Designing an antibody Fv against an IclR-type helix-turn-helix protein

The target is an HTH iclR-type domain-containing protein from Alphaproteobacteria, and the sequence used may represent just one domain of it.

Target sequence: MSNKQILEHASAYFKSNFPKLEAEAIICFLVFMDLGDGASVGDVARGVGMTEPGCYHFLTQLTGGSGVAAGVGLVSFENAGGGKTLLHMTDLGQSASDAVQQSFG

The binder is an antibody Fv, starting from: VH: QVQLQQSGPELVKPGASVKMSCKASGYTFTGHAIGWVKQRTGQGLEWIGEIFPIVGIAYYNEKFKDKATLTADKSSNTAYMQLSSLTSEDSAVYFCARDSDESYGALAYWGQGTTVTVSS VL: DIELTQSPASLSASVGETVTITCRASGNADIYLAWYQQKQGKSPQLLVYKASNLADGVPSRFSGSGSGTQYSLKINSLQPEDFGSYYCQHGSYQTGLTFGGGTKLEIK

Predicted complex (target, then binder):
């Protein structure tokens, strides 16, 4: 399956279920899915081809809770010290990952 | 209503440090970065860097990485910038700014500026 | 990083005239180009984002255009409140943030 087909399928899923997410945030989530739980923001940024500040902008959209504007709650941040931030799947994020992966199978 | 309220003017001596504040209101503080911009009298705008309050991590323009330190306090919705080893080149107005909801990198909201004057 | 060159550096015009300020990028800015107005002693105010979108509250006499490496801000029928400095700015998810050198718009 081509990267274009993967993006198109995932875009349709996220547009239906999380319509406020920007395409770049969806791409960041897909790269995070491929890297796995505990990946760093830096690793995601390199995987997507973004600056780290740009990546944080989109990853913040993927975080959730009442304290984060426009967040959808798919990932959470862990401050690991030394200027390093790690990413974790929430329960909702894992459900989204499972749904996207099952559509390929 | 998004507002960024900056601390008052500073008159400081060469070699000293200064710390200024930018208090945010009208939005969820952890949802956006706070950027900082320098403007010397009669001169253009220079990007210093930005801080992401959600994690307390900052990114700097290379020119300012040894001059400026950006921090944020989530409990008070306040971002800070400290300038070290001050010289006359640091005399300027310093603005904090927040990005647009519609476009990454476009600075839609600005504080009123903090004037720093470095004098012997 | 992308360097921005604004022209002209200064411009004199009368109330009611139409003016155009240009911003040339050293590489493809990919429409991530913003314009700001700054009146003397005040904070900058966002006028245009993504090359051609007017920010909230900006009068329709302002318009932005361009793509690639060439961008323009046009001000139709200048009003007294339009005199001041104008800056273009680029910042994208792939490149750092930078400002143009500015254009001072003065009353003739």
């Amino acid at each position: 399956m081509s990267n274009k087909q993967i993006l198109e399928h995932a875009s349709a899923y996220f547009k239906s279920n999380f319509p406020k997410l920007e395409a770049e945030a969806i791409i960041c989530f897909l790269v995070f899915m491929d890297l796995g739980d505990g990946a760093s923001v830096g690793d995601v940024a390199r995987g997507v081809g973004m600056t780290e500040p740009g990546c944080y902008h989109f990853l913040t959209q993927l975080t959730g809770g009442s304290g984060v504007a426009a967040g959808v709650g798919l990932v959470s941040f862990e401050n690991a010290g030394g200027g390093k931030t790690l990413l974790h799947m929430t329960d909702l994020g894992q459900s989204a990952s499972d749904a996207v992966q099952q559509s390929f199978g | 209503q998004v507002q960024l309220q900056q601390s008052g003017p500073e008159l400081v001596k060469p070699g000293a440090s200064v710390k200024m504040s930018c208090k945010a209101s009208g939005y969820t503080f952890t949802g956006h970065a706070i950027g900082w911009v320098k403007q010397r009298t009669g001169q253009g705008l220079e990007w210093i860097g930005e801080i992401f309050p959600i994690v307390g991590i900052a990114y700097y323009n290379e020119k300012f990485k040894d001059k400026a330190t950006l921090t944020a306090d989530k409990s008070s919705n306040t971002a800070y910038m400290q300038l070290s080893s001050l010289t006359s080149e640091d005399s300027a107005v310093y603005f904090c700014a927040r990005d647009s909801d519609e476009s990454y990198g476009a600075l839609a909201y600005w504080g009123q500026g903090t004037t720093v004057t470095v004098s012997s | 990083d992308i360097e921005l060159t604004q022209s002209p550096a200064s411009l004199s015009a009368s109330v009611g005239e139409t003016v155009t300020i240009t911003c040339r990028a050293s590489g493809n800015a990919d429409i991530y180009l913003a314009w700001y107005q700054q009146k003397q002693g005040k904070s900058p105010q966002l006028l245009v984002y993504k090359a051609s979108n007017l920010a909230d509250g900006v009068p329709s006499r302002f318009s932005g255009s361009g793509s690639g490496t060439q961008y323009s801000l046009k001000i139709n029928s200048l009003q007294p409140e339009d005199f001041g400095s104008y800056y273009c700015q680029h910042g994208s998810y792939q490149t750092g943030l930078t400002f143009g050198g500015g254009t001072k718009l003065e009353i003739k």

The site centres on a helical stretch running from E52 to T63, flanked by M50 and T51, the acidic E22 and E24, a loop around G67, and the strand residues F77 and N79. Binder residues carry the prefix H: or L: for the heavy or light chain and are numbered sequentially along each chain, not by an antibody scheme. Target residues have no prefix, so H57 is a target histidine. All structures and binding effects described here are computed, and none has been measured.

Initially, CDR-H2 covers P53, Y56 and F77, H:T28 rests on the G67 loop, H:Y104 lies against G54 and H57, and L:Y93 pairs its backbone with that of T51. Each candidate is compared with the baseline, the best design so far.

The first candidate combines I to V at position H:57, D to E at H:101, G to F at H:105 and Y to P at L:93. The modelled interface improves, and all four mutations enter the baseline. In CDR-H3, where glycine made no lasting contact, H:F105 lies against G54, H57 and F58. L:P93 gives up E24 but keeps M50, F58 and the backbone bonds to T51. H:V57 retains Y56 and loses G83, while H:E101 stays unengaged. Nearby, H:E50 gains a hydrogen bond to H57, and H:Y104 lets go of G54. The new aromatic packing is a plausible source of the gain, though no mutation is tested alone.

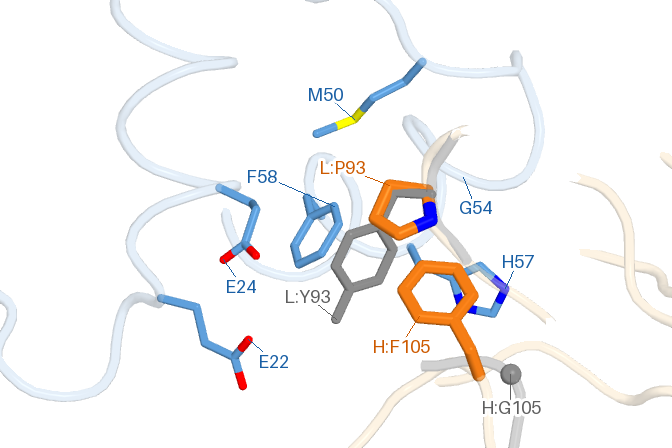
Y to P at L:93 and G to F at H:105 near M50, G54, H57 and F58, with old side chains gray, new ones orange and target residues blue. Only one of the repeated predictions is pictured each time, with dashes for its possible hydrogen bonds; the text follows the consensus of the predictions, so the two can differ.

Changing A to N at position H:33, in CDR-H1, is predicted to be very harmful. The alanine only grazes H57, yet with asparagine the complex has no reliable placement. There may be too little room beside the histidine for a larger, polar group.

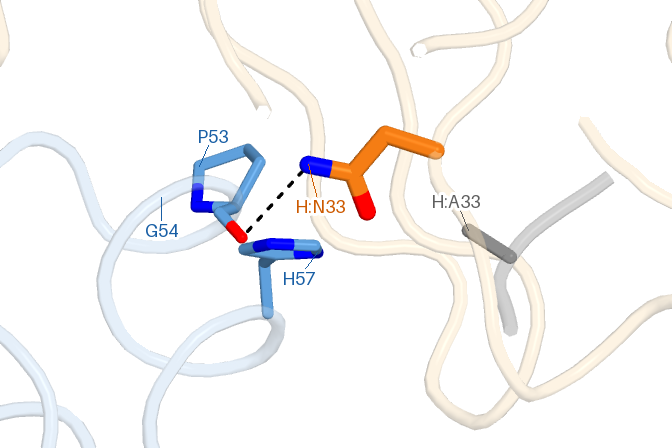
A to N at H:33, with P53, G54 and H57.

With T to H at position H:28 and P to L at L:93, the modelled interface deteriorates sharply. H:T28 has no persistent contact in this baseline, whereas L:P93 sits on M50 and F58 and bonds to T51. Disturbing that CDR-L3 contact is one possibility, but the docking is too uncertain to separate the mutations.

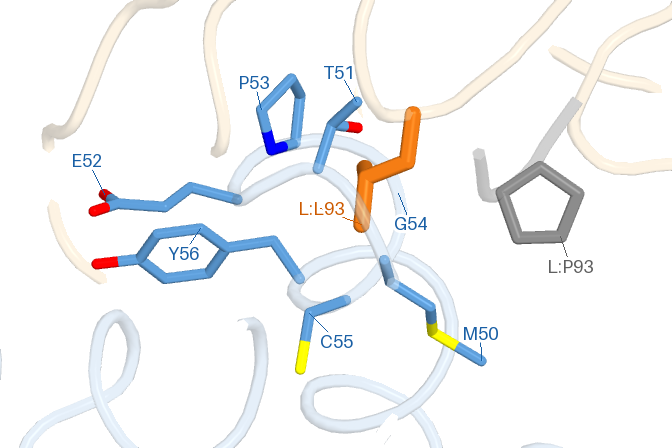
P to L at L:93, overlaid on the earlier design's pose, beside the target segment from M50 to Y56.

Next come Q to R at position L:94 and T to S at L:95. The modelled interaction gets stronger, and both are kept. These CDR-L3 residues only skim the target around G49 and T51, before and after, so the contacts do not explain the gain.

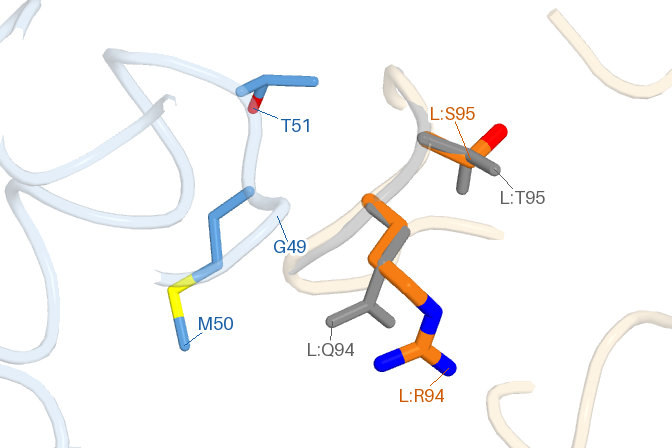
Q to R at L:94 and T to S at L:95, near G49, M50 and T51.

A candidate carrying G to N at position H:31 and F to Y at H:52 is predicted to bind much more weakly. The tyrosine still lies on P53 and Y56, but replaces the phenylalanine's packing on H57 with hydrogen bonds to H57 and the P53 backbone. H:N31 brushes T60 and the G67 loop, H:Y104 loses F58, and L:K50 picks up a salt bridge to E22. Extra polar contacts need not help, perhaps because burying a polar group costs it its bonds to water.

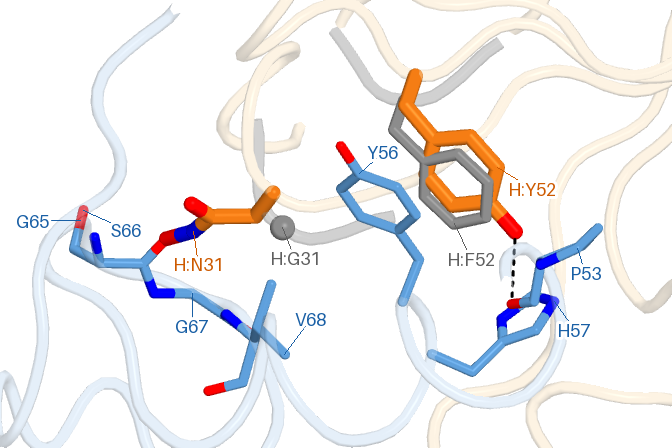
F to Y at H:52 and G to N at H:31, with P53, Y56, H57 and the loop from G65 to V68.

Pairing A to R at position H:33 with F to L at H:52 makes the modelled interaction far weaker. The arginine finds no stable partner, and the leucine keeps Y56 but loses P53 and H57. The Fv shifts on the target, and the hydrogen bonds from H:E50 and H:D99 to H57 disappear. This again suggests limited space at H:33, although the lost ring could matter as much.

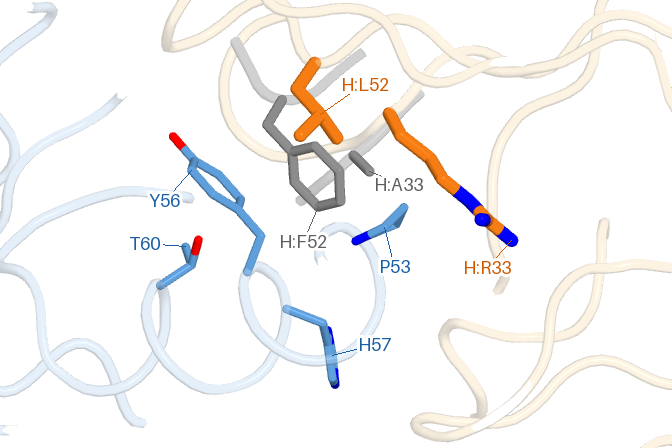
F to L at H:52 and A to R at H:33, with P53, Y56, H57 and T60.

Another candidate takes F to Y at both positions H:52 and H:105, P to H at L:93 and S to P at L:95. The combination is predicted to be strongly harmful. No dependable binding geometry emerges, so there are no new contacts to read. Both phenylalanines had packed on H57, and L:P93 on M50 and F58, so added polarity at these patches may contribute.

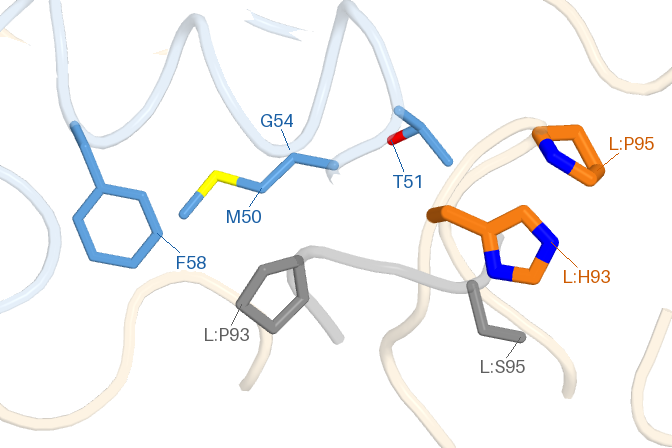
P to H at L:93 and S to P at L:95, overlaid on the earlier design's pose, near M50, T51, G54 and F58.

On its own, Y to P at position H:104 is predicted to be helpful, and it joins the baseline. The tyrosine had packed on H57, F58 and Q61, also hydrogen bonding to Q61. Proline keeps H57 and F58 and abandons Q61. Meanwhile H:E50 settles against H57, H:V57 gains packing on Y56 and L:K50 forms a salt bridge with E22, though H:D99 loses its bond to H57. Proline restricts the backbone, so it may hold CDR-H3 in a shape that suits the helix.

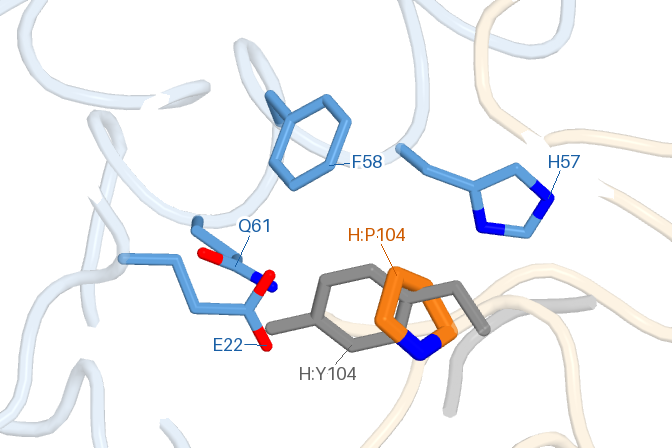
Y to P at H:104, with E22, H57, F58 and Q61.

When E to N at position H:50 is combined with K to Y at L:50, the modelled interface deteriorates badly. The glutamate had packed against H57 and hydrogen bonded to it, while the shorter asparagine hardly reaches it. The uncharged tyrosine cannot replace the lysine's salt bridge to E22. H:D99 regains its bond to H57, apparently too little to compensate.

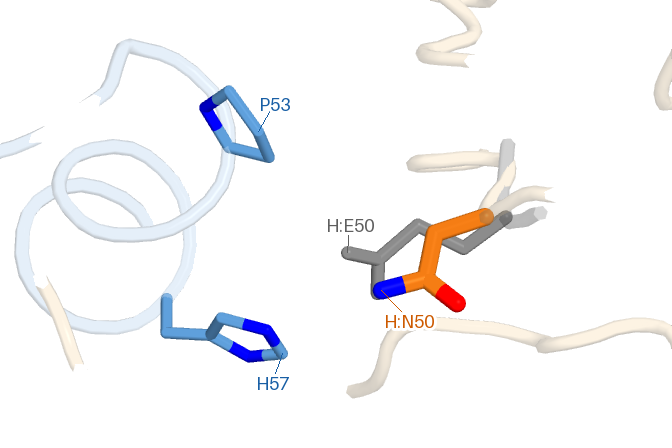
E to N at H:50, beside P53 and H57.

The design with Y to F at position H:59 and P to T at L:93 is predicted to bind more tightly and becomes the baseline. H:F59 loses the hydrogen bond to E52 but still covers E52, P53 and Y56, suggesting that the ring matters more than the hydroxyl. L:T93 drops M50 while keeping F58 and the backbone pairing with T51. Elsewhere L:Y32 bonds to E22, H:D99 bonds to H57, H:V55 trades packing on Y56 for N79, and H:P104 comes off H57. Either mutation could be responsible.

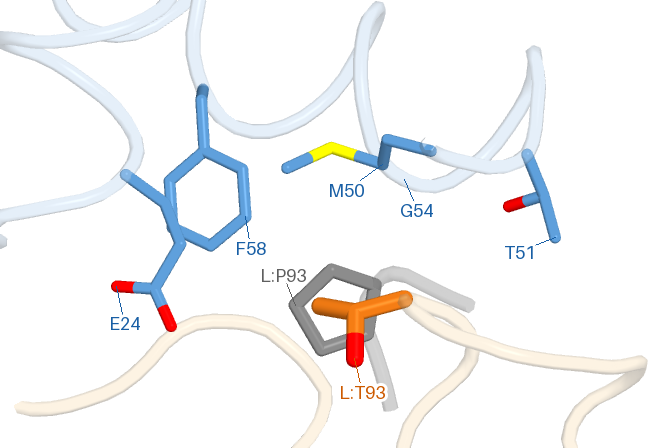
P to T at L:93, with E24, M50, T51, G54 and F58.

Introducing F to T at position H:52 and K to H at L:50 is predicted to be severely harmful. The ring that rested on Y56 and H57 is gone, as is the lysine that paired with E22, and the Fv can no longer be placed with confidence. A small threonine and a mostly neutral histidine are probably poor substitutes for either job.

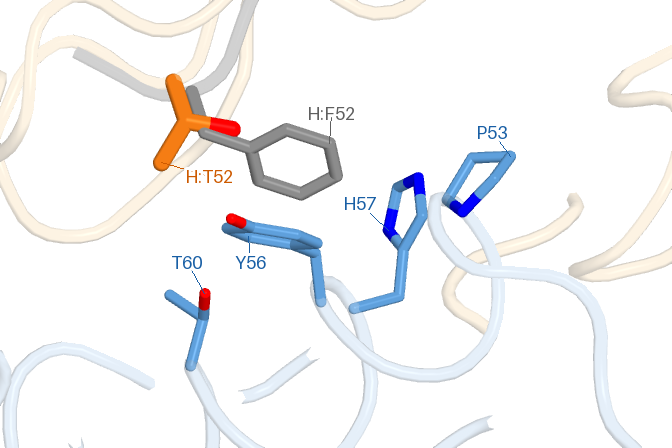
F to T at H:52, overlaid on the earlier design's pose, with P53, Y56, H57 and T60.

The following candidate has E to F at position H:50, I to P at H:54, P to T at H:104 and S to Y at L:92. Its modelled interaction is much weaker. The original residues engaged H57, T63 and F77, E22 and F58, and T51, respectively. With so much of the site disturbed and no trustworthy docking, the loss cannot be traced to one change.

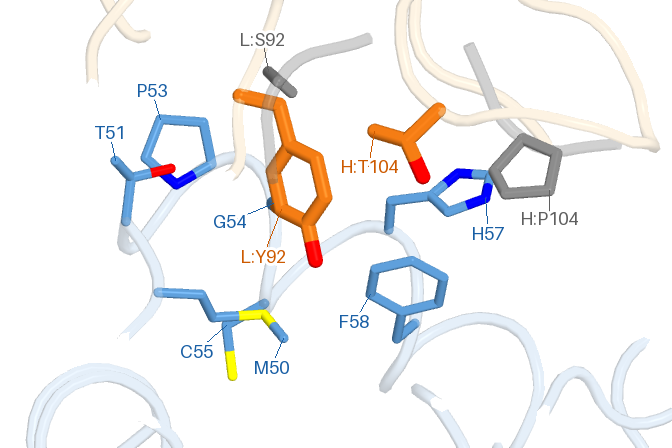
P to T at H:104 and S to Y at L:92, near M50, T51, G54, H57 and F58.

With just K to N at position L:50, in CDR-L2, the Fv is predicted to bind more weakly. The salt bridge to E22 vanishes and asparagine makes no steady contact. L:Y32 also loses its packing on E24, and L:S92 its bond to T51, while H:D99 and H:P104 gain contact with H57. This isolated change supports the inference that a long, positive side chain suits this acidic edge.

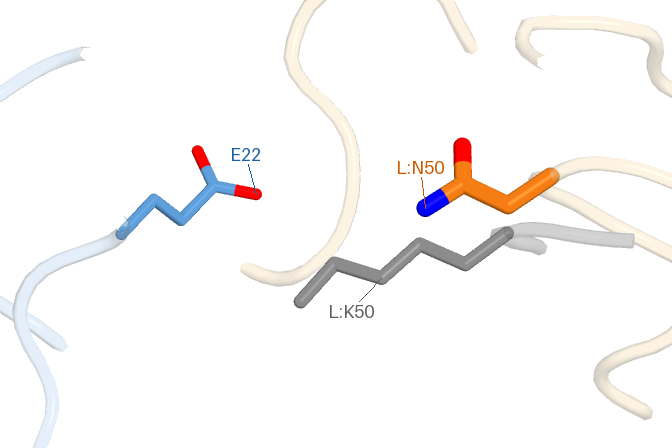
K to N at L:50, opposite E22.

For I to D at position H:54, V to T at H:57, F to Y at H:59 and K to F at L:50, the modelled interface deteriorates greatly. The complex is too uncertain to yield contacts. The heavy-chain changes add charge or polarity where CDR-H2 packed on P53, Y56, T63 and F77, and the E22 salt bridge is removed as well. The tyrosine at H:59 was tolerated earlier, so it seems the least likely cause.

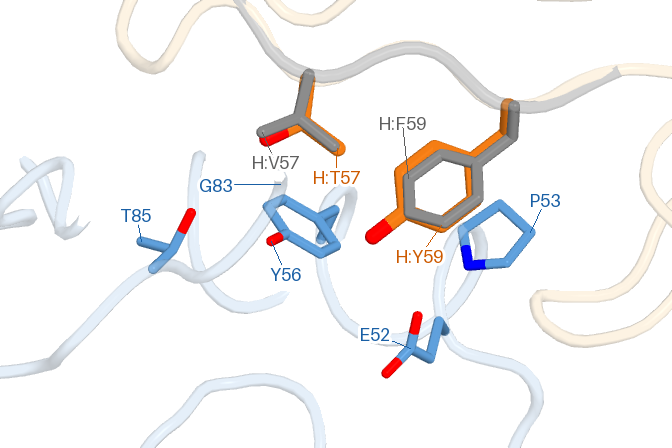
F to Y at H:59 and V to T at H:57, overlaid on the earlier design's pose, with E52, P53, Y56 and G83.

A candidate with T to I at position H:30, V to I at H:57, F to H at H:105 and T to Y at L:93 is predicted to bind far more weakly. H:30 remains a glancing contact with T60, and H:I57 keeps G83 but loses Y56. The histidine at H:105 touches only H57, leaving G54 and F58. L:Y93 spreads over E24, M50, G54 and F58, and L:Y32 loses its bond to E22. The smaller, more polar ring at H:105 may be the main cost, but it is not tested alone.

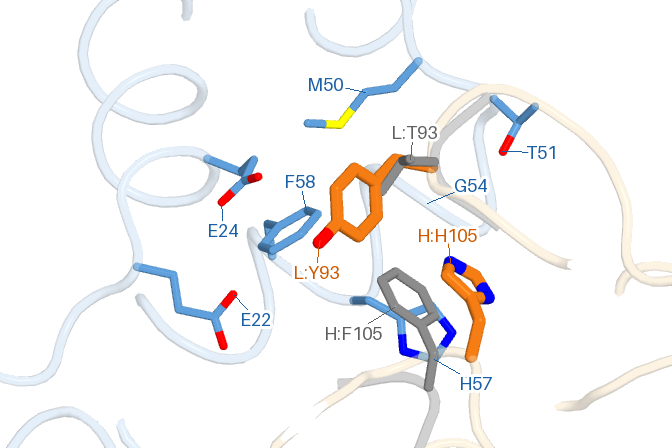
T to Y at L:93 and F to H at H:105, with E24, M50, G54, H57 and F58.

The best design overall is the baseline reached with H:F59 and L:T93. It also carries H:V57, H:E101, H:P104, H:F105, L:R94 and L:S95. Its modelled interface is confident and greatly improved over the start, with H:E101 now hydrogen bonding to the G67 backbone.

Final sequence: VH: QVQLQQSGPELVKPGASVKMSCKASGYTFTGHAIGWVKQRTGQGLEWIGEIFPIVGVAFYNEKFKDKATLTADKSSNTAYMQLSSLTSEDSAVYFCARDSEESPFALAYWGQGTTVTVSS VL: DIELTQSPASLSASVGETVTITCRASGNADIYLAWYQQKQGKSPQLLVYKASNLADGVPSRFSGSGSGTQYSLKINSLQPEDFGSYYCQHGSTRSGLTFGGGTKLEIK

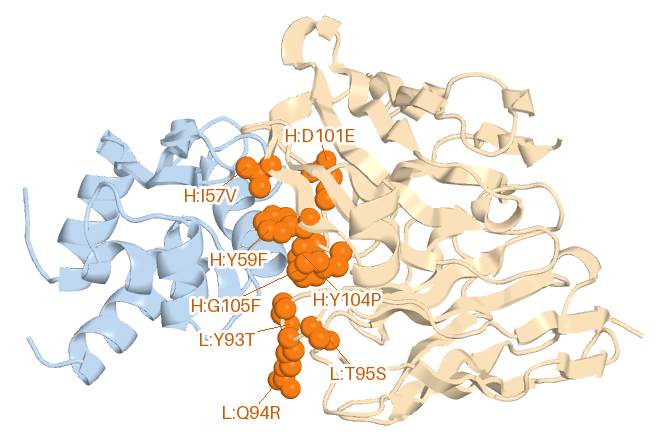
The whole final complex, with the target pale blue, the binder pale orange and side chains that differ from the start as orange spheres.

For this target, the predictions favor nonpolar cover over the central helix: phenylalanine at H:52 against Y56 and H57, at H:59 against P53 and Y56, and at H:105 against G54, H57 and F58. Aliphatic residues at H:54, H:55 and H:57 extend that cover toward F77 and G83. The favored polar partners are the acidic H:E50 and H:D99 for H57, lysine at L:50 for E22, and L:Y32 for E22 and E24, with backbone bonds from L:92 and L:93 to T51. Single mutations give the clearest support for alanine at H:33, proline at H:104 and lysine at L:50. The predictions argue against enlarging H:33 or removing the charge at L:50 and, less directly because the changes came in groups, against replacing H:E50, H:F52 or H:F105, or making the CDR-H2 patch more polar.